Client: The target is a DUF2116 family Zn-ribbon domain-containing protein from Aquiflexum: MNIDRKLCEYCGKLVYGRSDKRFCDDNCRSSLNNQRRIGDPKVVRNIMNYLKMNRNILEGIVEGGIEKVKVPKEKLNRLGYNFKYHTHTFTNWKGNSYTYCFDYGYLELDVDWLLVVRDSKDQSLRKDKKNQ

My starting minibinder is: SEERRAEIRRRFFRAWREIERIFARNPDWYREFGGYFAYIYRMGLERGMAEEVLEFFEFMLELFKAIQ

Predicted structure:
């Protein structure tokens, strides 16, 4: 309807002033922004929090200067690691596929064991890909 | 191919630009997660890993757009 261009985009009351004014006040603007965030804002935050928590779990396993540690997969389960989420995977020349949450990751050694690693510049570079 | 790599790079930089806009509008998210996304961006840019990280960027963008 043509008159809705003169109405507050959140509350629907008449808005007076400049033709580009969209809201009664900052409260209405903030409320609409909050309403749009409420739609499904927790999904993004939850996924980011799982990734951050996963990364911190791996960091805690790889203590002080050690670049890799072999651990049982059950240890990650007990620490609350969420295997559903990762940022990326990287397959090296030997065909080993690492799964990363940011700067820490793991390699599955077998069904029960993982190698937890800290990402390193030399470890992540593939010569063929870099040269292309 | 070079054409495929060029397309991946275009998508990578486009996705990063959109992420930057989202963080500009959501300072709490930038403060909380900006460094993590910047790390992934540097991997794509400096280590030639744009293809490996692009899915993450595009997935997160779809989620951000859904809550926009």
């Amino acid at each position: 309807m043509n008159i809705d261009r003169k109405l507050c985009e959140y509350c629907g009351k008449l808005v007076y002033g400049r033709s580009d004014k969209r809201f009664c006040d900052d409260n209405c603007r903030s409320s609409l922004n909050n309403q749009r965030r409420i739609g499904d804002p927790k999904v993004v935050r939850n996924i980011m929090n799982y990734l951050k928590m996963n990364r911190n779990i791996l960091e805690g396993i790889v203590e002080g200067g050690i670049e890799k540690v072999k651990v049982p997969k059950e240890k990650l389960n007990r620490l609350g690691y969420n295997f559903k989420y990762h940022t990326h995977t990287f397959t090296n020349w030997k065909g080993n596929s690492y799964t990363y949450c940011f700067d820490y990751g793991y390699l599955e050694l077998d069904v029960d064991w993982l190698l937890v690693v800290r990402d390193s510049k030399d470890q992540s570079l593939r010569k063929d890909k870099k040269n292309q | 191919s070079e054409e495929r790599r060029a397309e991946i790079r275009r998508r990578f930089f486009r996705a990063w630009r959109e992420i930057e806009r989202i963080f500009a509008r959501n300072p709490d998210w930038y403060r909380e997660f900006g460094g993590y996304f910047a790390y992934i961006y540097r991997m794509g840019l400096e280590r030639g890993m744009a293809e490996e990280v692009l899915e993450f960027f595009e997935f997160m963008l779809e989620l951000f757009k859904a809550i926009q």

Where does it sit?

Consultant: Its second and third helices cover a target helix bearing Val44, Ile47, Met48 and Leu51, the strand from Thr87 to Phe90, and loops around Phe102 and Asp119. Nothing here is measured: structures and outcomes alike are a model's predictions. Each step is compared with the reference, the best design so far.

Client: Start with Gly48→Tyr and Phe64→Leu. My Gly48 has no steady contact, and Phe64 rests on target Val44.

Consultant: Computed binding stays about level. Tyr48 reaches target Phe90 and Leu64 keeps Val44, but the pose shifts, perhaps trading gains for losses.

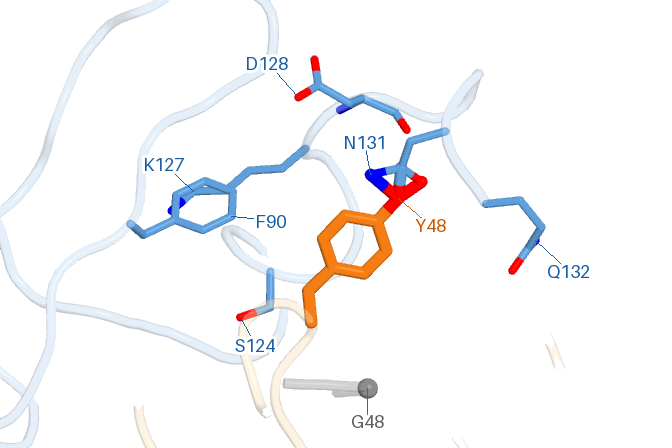
Gly48→Tyr near target Phe90, with the old side chain gray, the new one orange and target residues blue. The close-ups each come from a single predicted structure, whose polar contacts are dashed; the discussion ignores those that don't recur across predictions.

Client: Glu51→Leu with Phe59→Met? Only Phe59 touches the target, at Ile47.

Consultant: It ranks about the same. Neither new residue makes a steady contact, so that ring seems dispensable here.

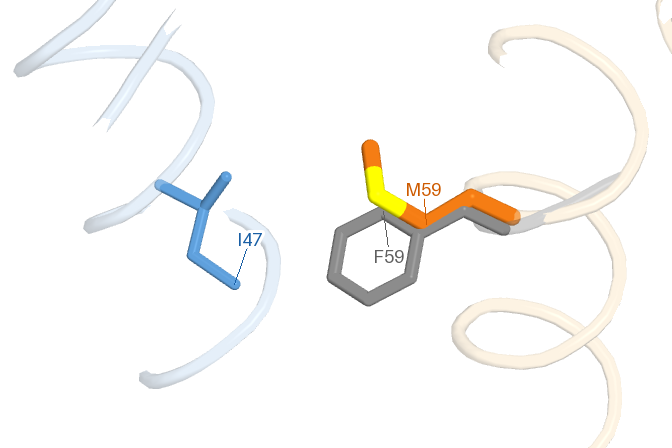
Phe59→Met beside target Ile47.

Client: Glu32→Lys and Arg47→Thr? The old residues form salt bridges with target Arg45 and Asp119 respectively, and Arg47 hydrogen-bonds to Ser124.

Consultant: That is predicted to bind far worse, with no reliable pose. Removing two charge pairs and facing target Arg45 with a positive lysine could both contribute.

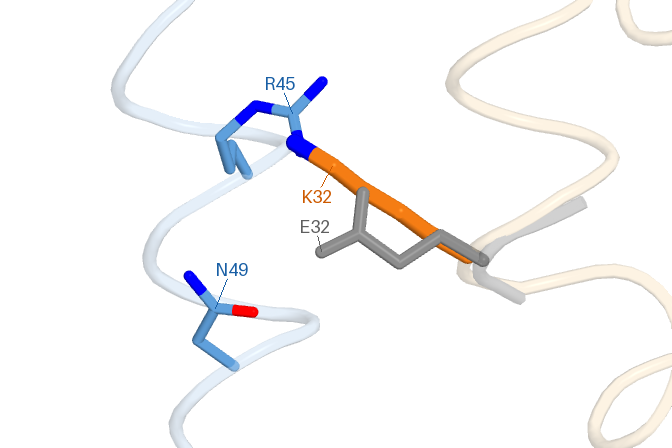
Glu32→Lys overlaid on the reference pose, near target Arg45 and Asn49.

Client: Phe33→Asn and Phe56→Gln? My Phe33 lies against target Met48, and Phe56 against Leu51 and Thr87.

Consultant: Computed binding drops sharply, and the model cannot place the binder confidently. Polar amides probably make poor replacements for rings covering a greasy surface.

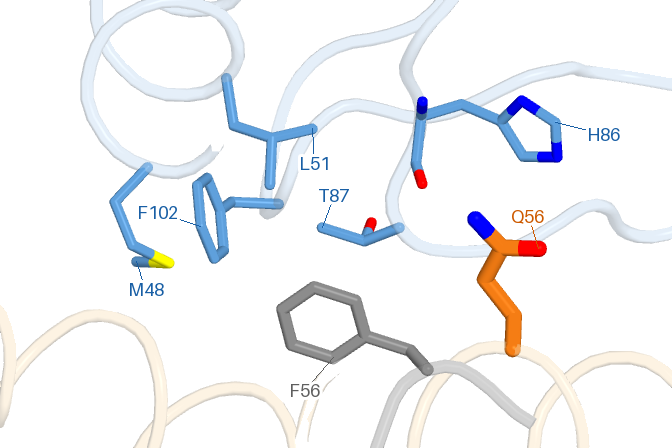
Phe56→Gln overlaid on the reference pose, among target Leu51, Thr87 and Phe102.

Client: What about Glu32→Leu, at the bridge to target Arg45, and Leu63→Phe, over target Val44?

Consultant: The pair is expected to hurt badly, and no convincing pose emerges. The lost charge or crowding by the larger ring might be responsible.

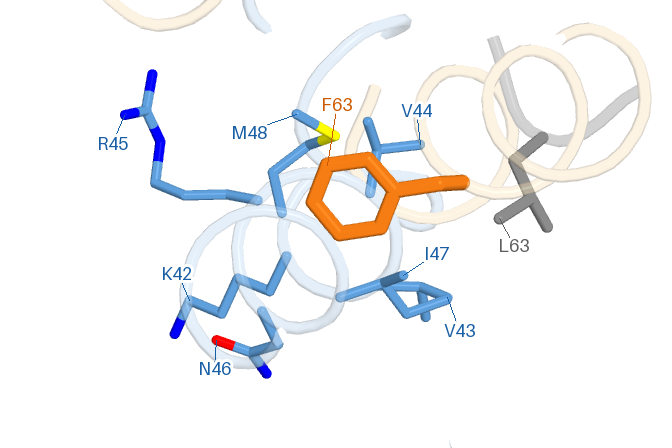
Leu63→Phe overlaid on the reference pose, by target Val44 and Ile47.

Client: Phe59→Ile and Phe64→Ile, whose rings touch target Ile47 and Val44 respectively?

Consultant: It ranks far lower. The pose moves and Ile59 has no steady partner, though Ile64 keeps Val44. Since methionine at 59 and leucine at 64 are tolerated, isoleucine's branching near the backbone may suit this helix poorly.

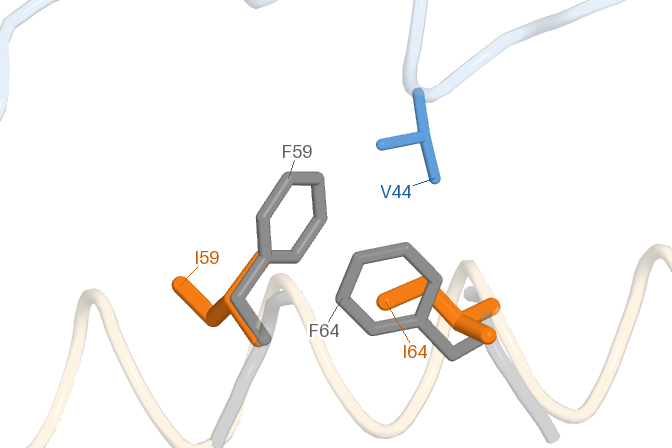
Phe64→Ile and Phe59→Ile near target Val44, with the old binder overlaid on the new pose.

Client: Arg47→Lys and Phe56→His? Those hold target Asp119 and Ser124, and Leu51 and Thr87, respectively.

Consultant: Computed binding falls steeply, leaving no trustworthy pose. Keeping a charge and a ring is apparently insufficient: lysine offers fewer hydrogen bonds, and histidine is smaller and more polar.

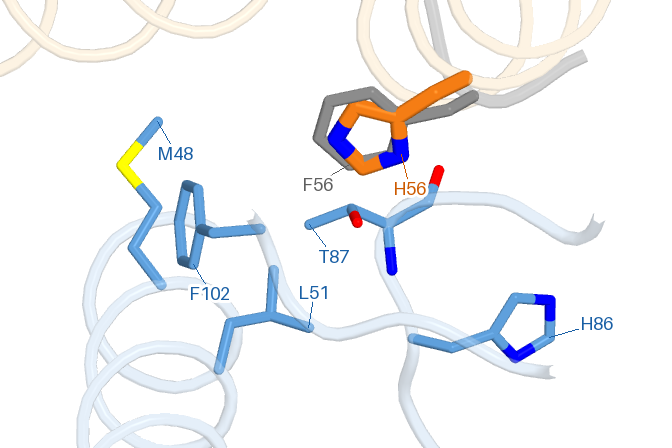
Phe56→His with target Leu51, Thr87 and Phe102.

Client: Phe56→Asn, again over target Leu51 and Thr87, plus Gln68→Tyr at my free end?

Consultant: This is predicted to bind much worse, with its placement uncertain. Polar replacement of Phe56 is the recurring suspect, though it never occurs alone.

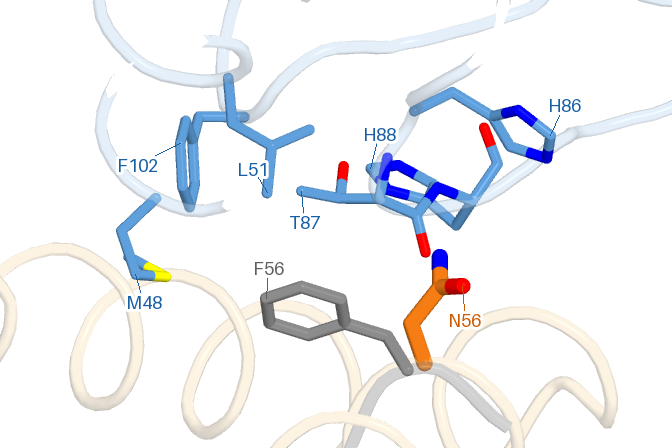
Phe56→Asn overlaid on the reference pose, near target Leu51, Thr87 and His88.

Client: Glu3→Ala and Phe33→Tyr? My Glu3 has no steady contact, while Phe33 touches target Met48.

Consultant: This ranks higher, and both swaps enter the reference. Tyr33 covers target Val44 as well as Met48, and my reading is that fuller aromatic coverage helps, since binder Tyr36 also gains Met48. Ala3 stays off the interface, but its contribution cannot be separated.

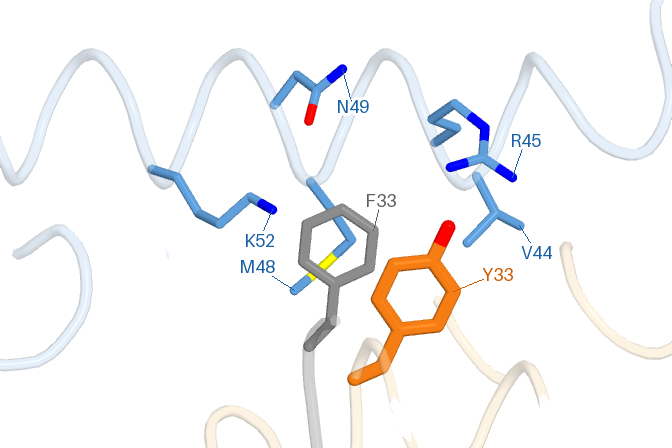
Phe33→Tyr beside target Val44 and Met48.

Client: Met43→Gln and Met49→Ser? My Met43 now grazes target Asp119, and Met49 leans on Phe90.

Consultant: They are expected to hurt greatly. The pose shifts, Gln43 makes only glancing contacts, and Ser49 just brushes target Thr89 and Phe90. Serine is probably too small and polar to cover that ring.

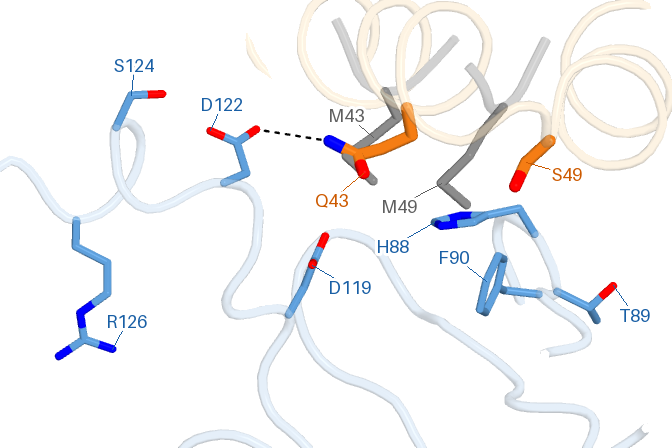
Met49→Ser and Met43→Gln near target Phe90, Asp119 and Asp122.

Client: Tyr36→Arg and Gly48→Ala? My Tyr36 spans target Met48, Lys52 and Phe102, and Gly48's backbone now hydrogen-bonds to Arg126.

Consultant: The design ranks much lower. Ala48 keeps that bond and Arg36 still touches Met48 and Phe102, but its positive charge sits near target Lys52, which likely repels it.

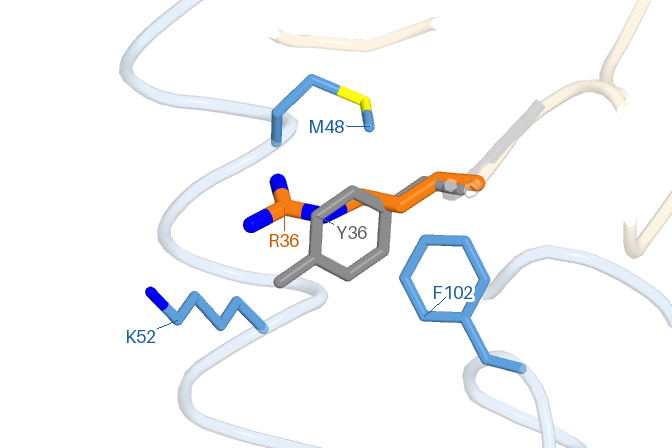
Tyr36→Arg among target Met48, Lys52 and Phe102.

Client: Glu52→Ala and Leu63→Val? My Glu52 touches target Phe90 and pairs with Arg126, while Leu63 meets Val44.

Consultant: Computed binding goes down a long way. In a shifted pose, Ala52 only skims the target strand, while Val63 touches Val44 and Ile47. Shortening both side chains may loosen the third helix's fit.

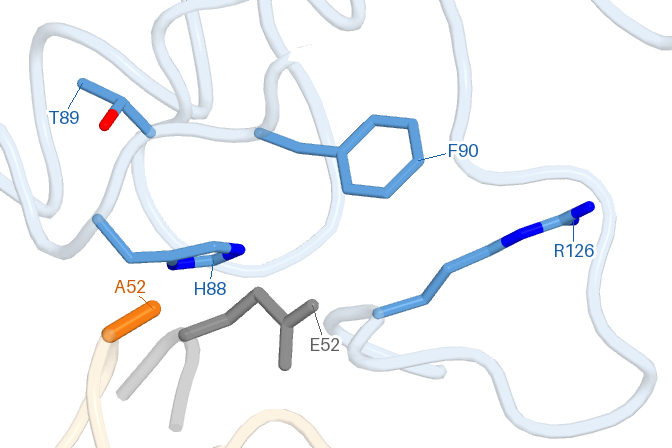
Glu52→Ala near target Phe90 and Arg126.

Client: Glu52→Thr, at that same spot, with Val53→Gln, where the valine sits on target His88?

Consultant: Far worse binding is predicted. Both new residues touch His88, and Thr52 hydrogen-bonds to target Thr89's backbone. That apparently cannot offset losing Phe90 and Arg126, or making position 53 polar.

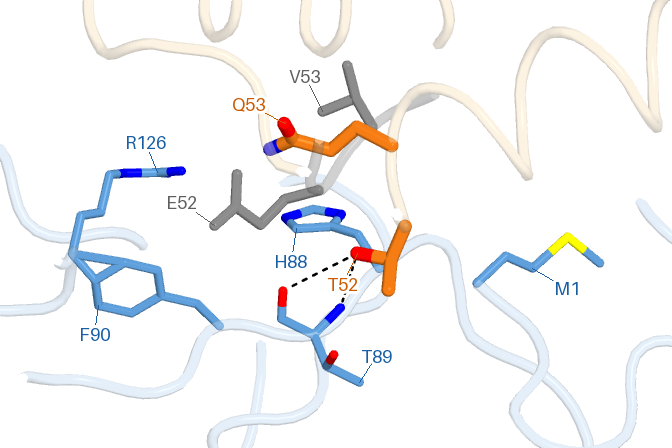
Glu52→Thr and Val53→Gln by target His88, Thr89 and Phe90.

Client: Val53→Asn and Phe56→Gln, the residues over target His88, Leu51 and Thr87?

Consultant: It ranks far below the reference, without a dependable pose. Adjacent hydrophobic contacts become polar, plausibly weakening the middle of the interface.

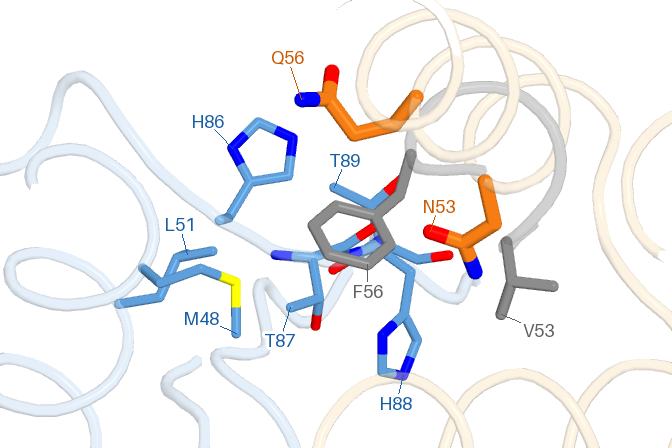
Phe56→Gln and Val53→Asn overlaid on the reference pose, near target Leu51, Thr87 and His88.

Client: Tyr36→Val and Gly48→Ala? Those touch target Met48, Lys52 and Phe102, and Arg126, respectively.

Consultant: Expect this to hurt severely; the model settles on no clear pose. Valine probably cannot span what tyrosine does. However, Ala48 accompanies both Tyr36 replacements and could share the blame.

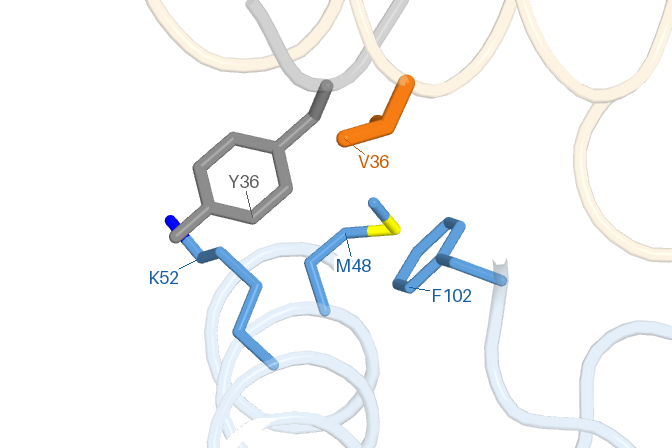
Tyr36→Val with target Met48, Lys52 and Phe102.

Client: Arg47→Ile and Glu52→Asp? My Arg47 now engages target Asp119, Ser120, Lys121 and Ser124, and Glu52 holds Phe90 and Arg126.

Consultant: Computed binding goes down. Ile47 has no steady contact, and the shorter Asp52 turns to target His88 and Thr89. Losing both salt bridges is a likely cost.

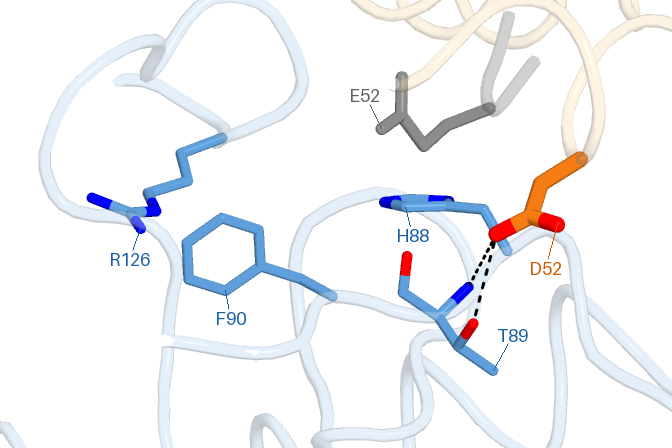
Glu52→Asp among target His88, Thr89 and Arg126.

Client: Arg47→Ser, at that same target loop, and Phe59→Leu, at target Ile47?

Consultant: It is predicted to bind worse. The pose shifts and neither replacement holds a contact. As methionine is tolerated at 59, I suspect mainly the missing arginine.

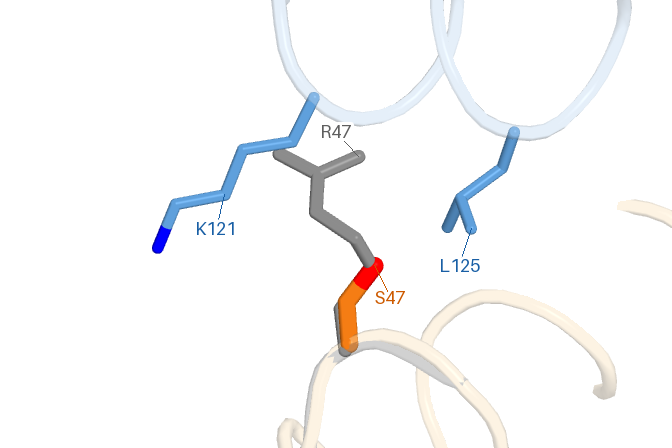
Arg47→Ser near target Lys121 and Leu125, with the old binder overlaid on the new pose.

Client: Met43→Gln and Ile67→Gln? My Met43 grazes target Asp119, and Ile67 rests on Pro41.

Consultant: Computed binding goes up, and the reference takes both swaps. Gln43 hydrogen-bonds to target Asp122, and Gln67 touches Pro41 and Val44. Binder Tyr36 and Tyr39 gain target Leu125, although the bridge to Arg126 disappears. Glutamine plausibly suits these polar edges, with neither swap isolated. This also points to Ser49 as the likelier problem in the earlier Gln43 design.

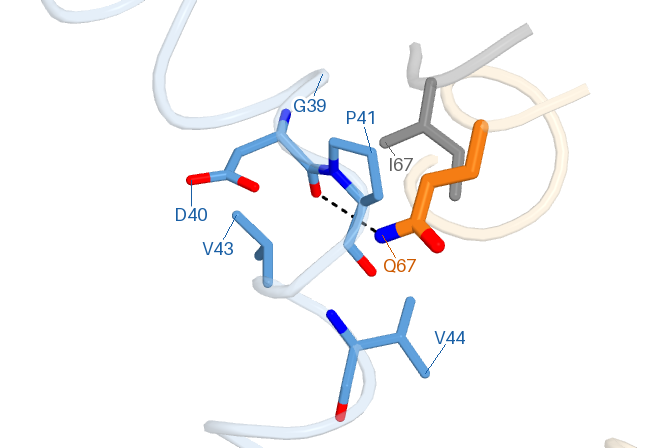
Ile67→Gln beside target Pro41 and Val44.

Client: Ile22→Phe and Tyr39→Ile? My Ile22 has no steady contact; Tyr39 touches target Phe102, Asp103, Asp122 and Leu125, and hydrogen-bonds to Asp119.

Consultant: The ranking hardly changes, so the reference stands. Phe22 stays off the interface, and Ile39 keeps only Phe102 and Asp103. New contacts from binder Gln43 to target Phe102 and Asp119 may compensate.

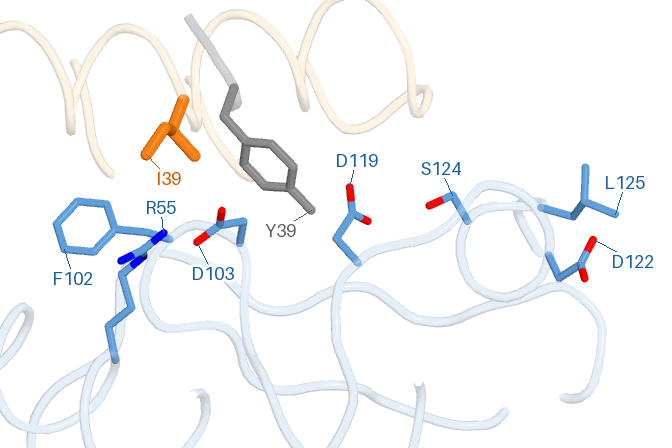
Tyr39→Ile near target Phe102, Asp103 and Asp119.

Client: Which design is best overall?

Consultant: The one carrying Glu3→Ala, Phe33→Tyr, Met43→Gln and Ile67→Gln. It ranks far above the start, with a confidently predicted interface: SEARRAEIRRRFFRAWREIERIFARNPDWYREYGGYFAYIYRQGLERGMAEEVLEFFEFMLELFKAQQ

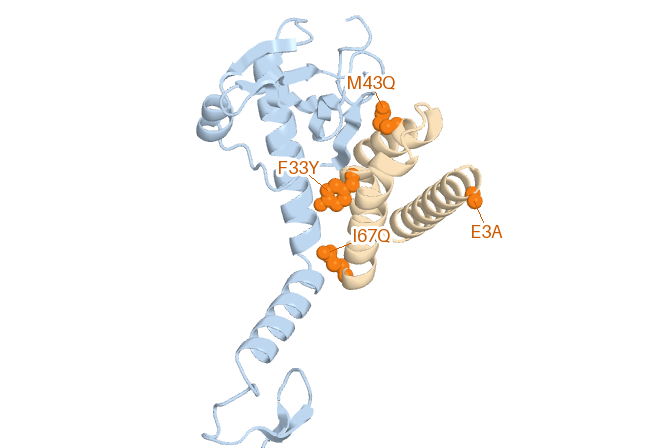
The final complex, with the target pale blue, the binder pale orange and the changed side chains as orange spheres.

Client: What does this target want from a binder?

Consultant: The predictions favor a hydrophobic center: binder Tyr33 and Tyr36 over target Met48, Phe56 on Leu51 and Thr87, Val53 on His88, Met49 on Phe90, and Leu63 on Val44. Around it they favor polar partners: binder Arg47 for target Asp119, Gln43 for Asp122, Gln67 by Pro41, and Glu32 for Arg45 or, in the final design, Lys52. Binder positions 39, 59 and 64 allow some nonpolar alternatives.

They disfavor small or polar residues in that center, positive charge near target Arg45 or Lys52, replacing binder Arg47, shortening Glu52, and isoleucine at both 59 and 64. Because all swaps come in pairs, each single-position preference remains an inference.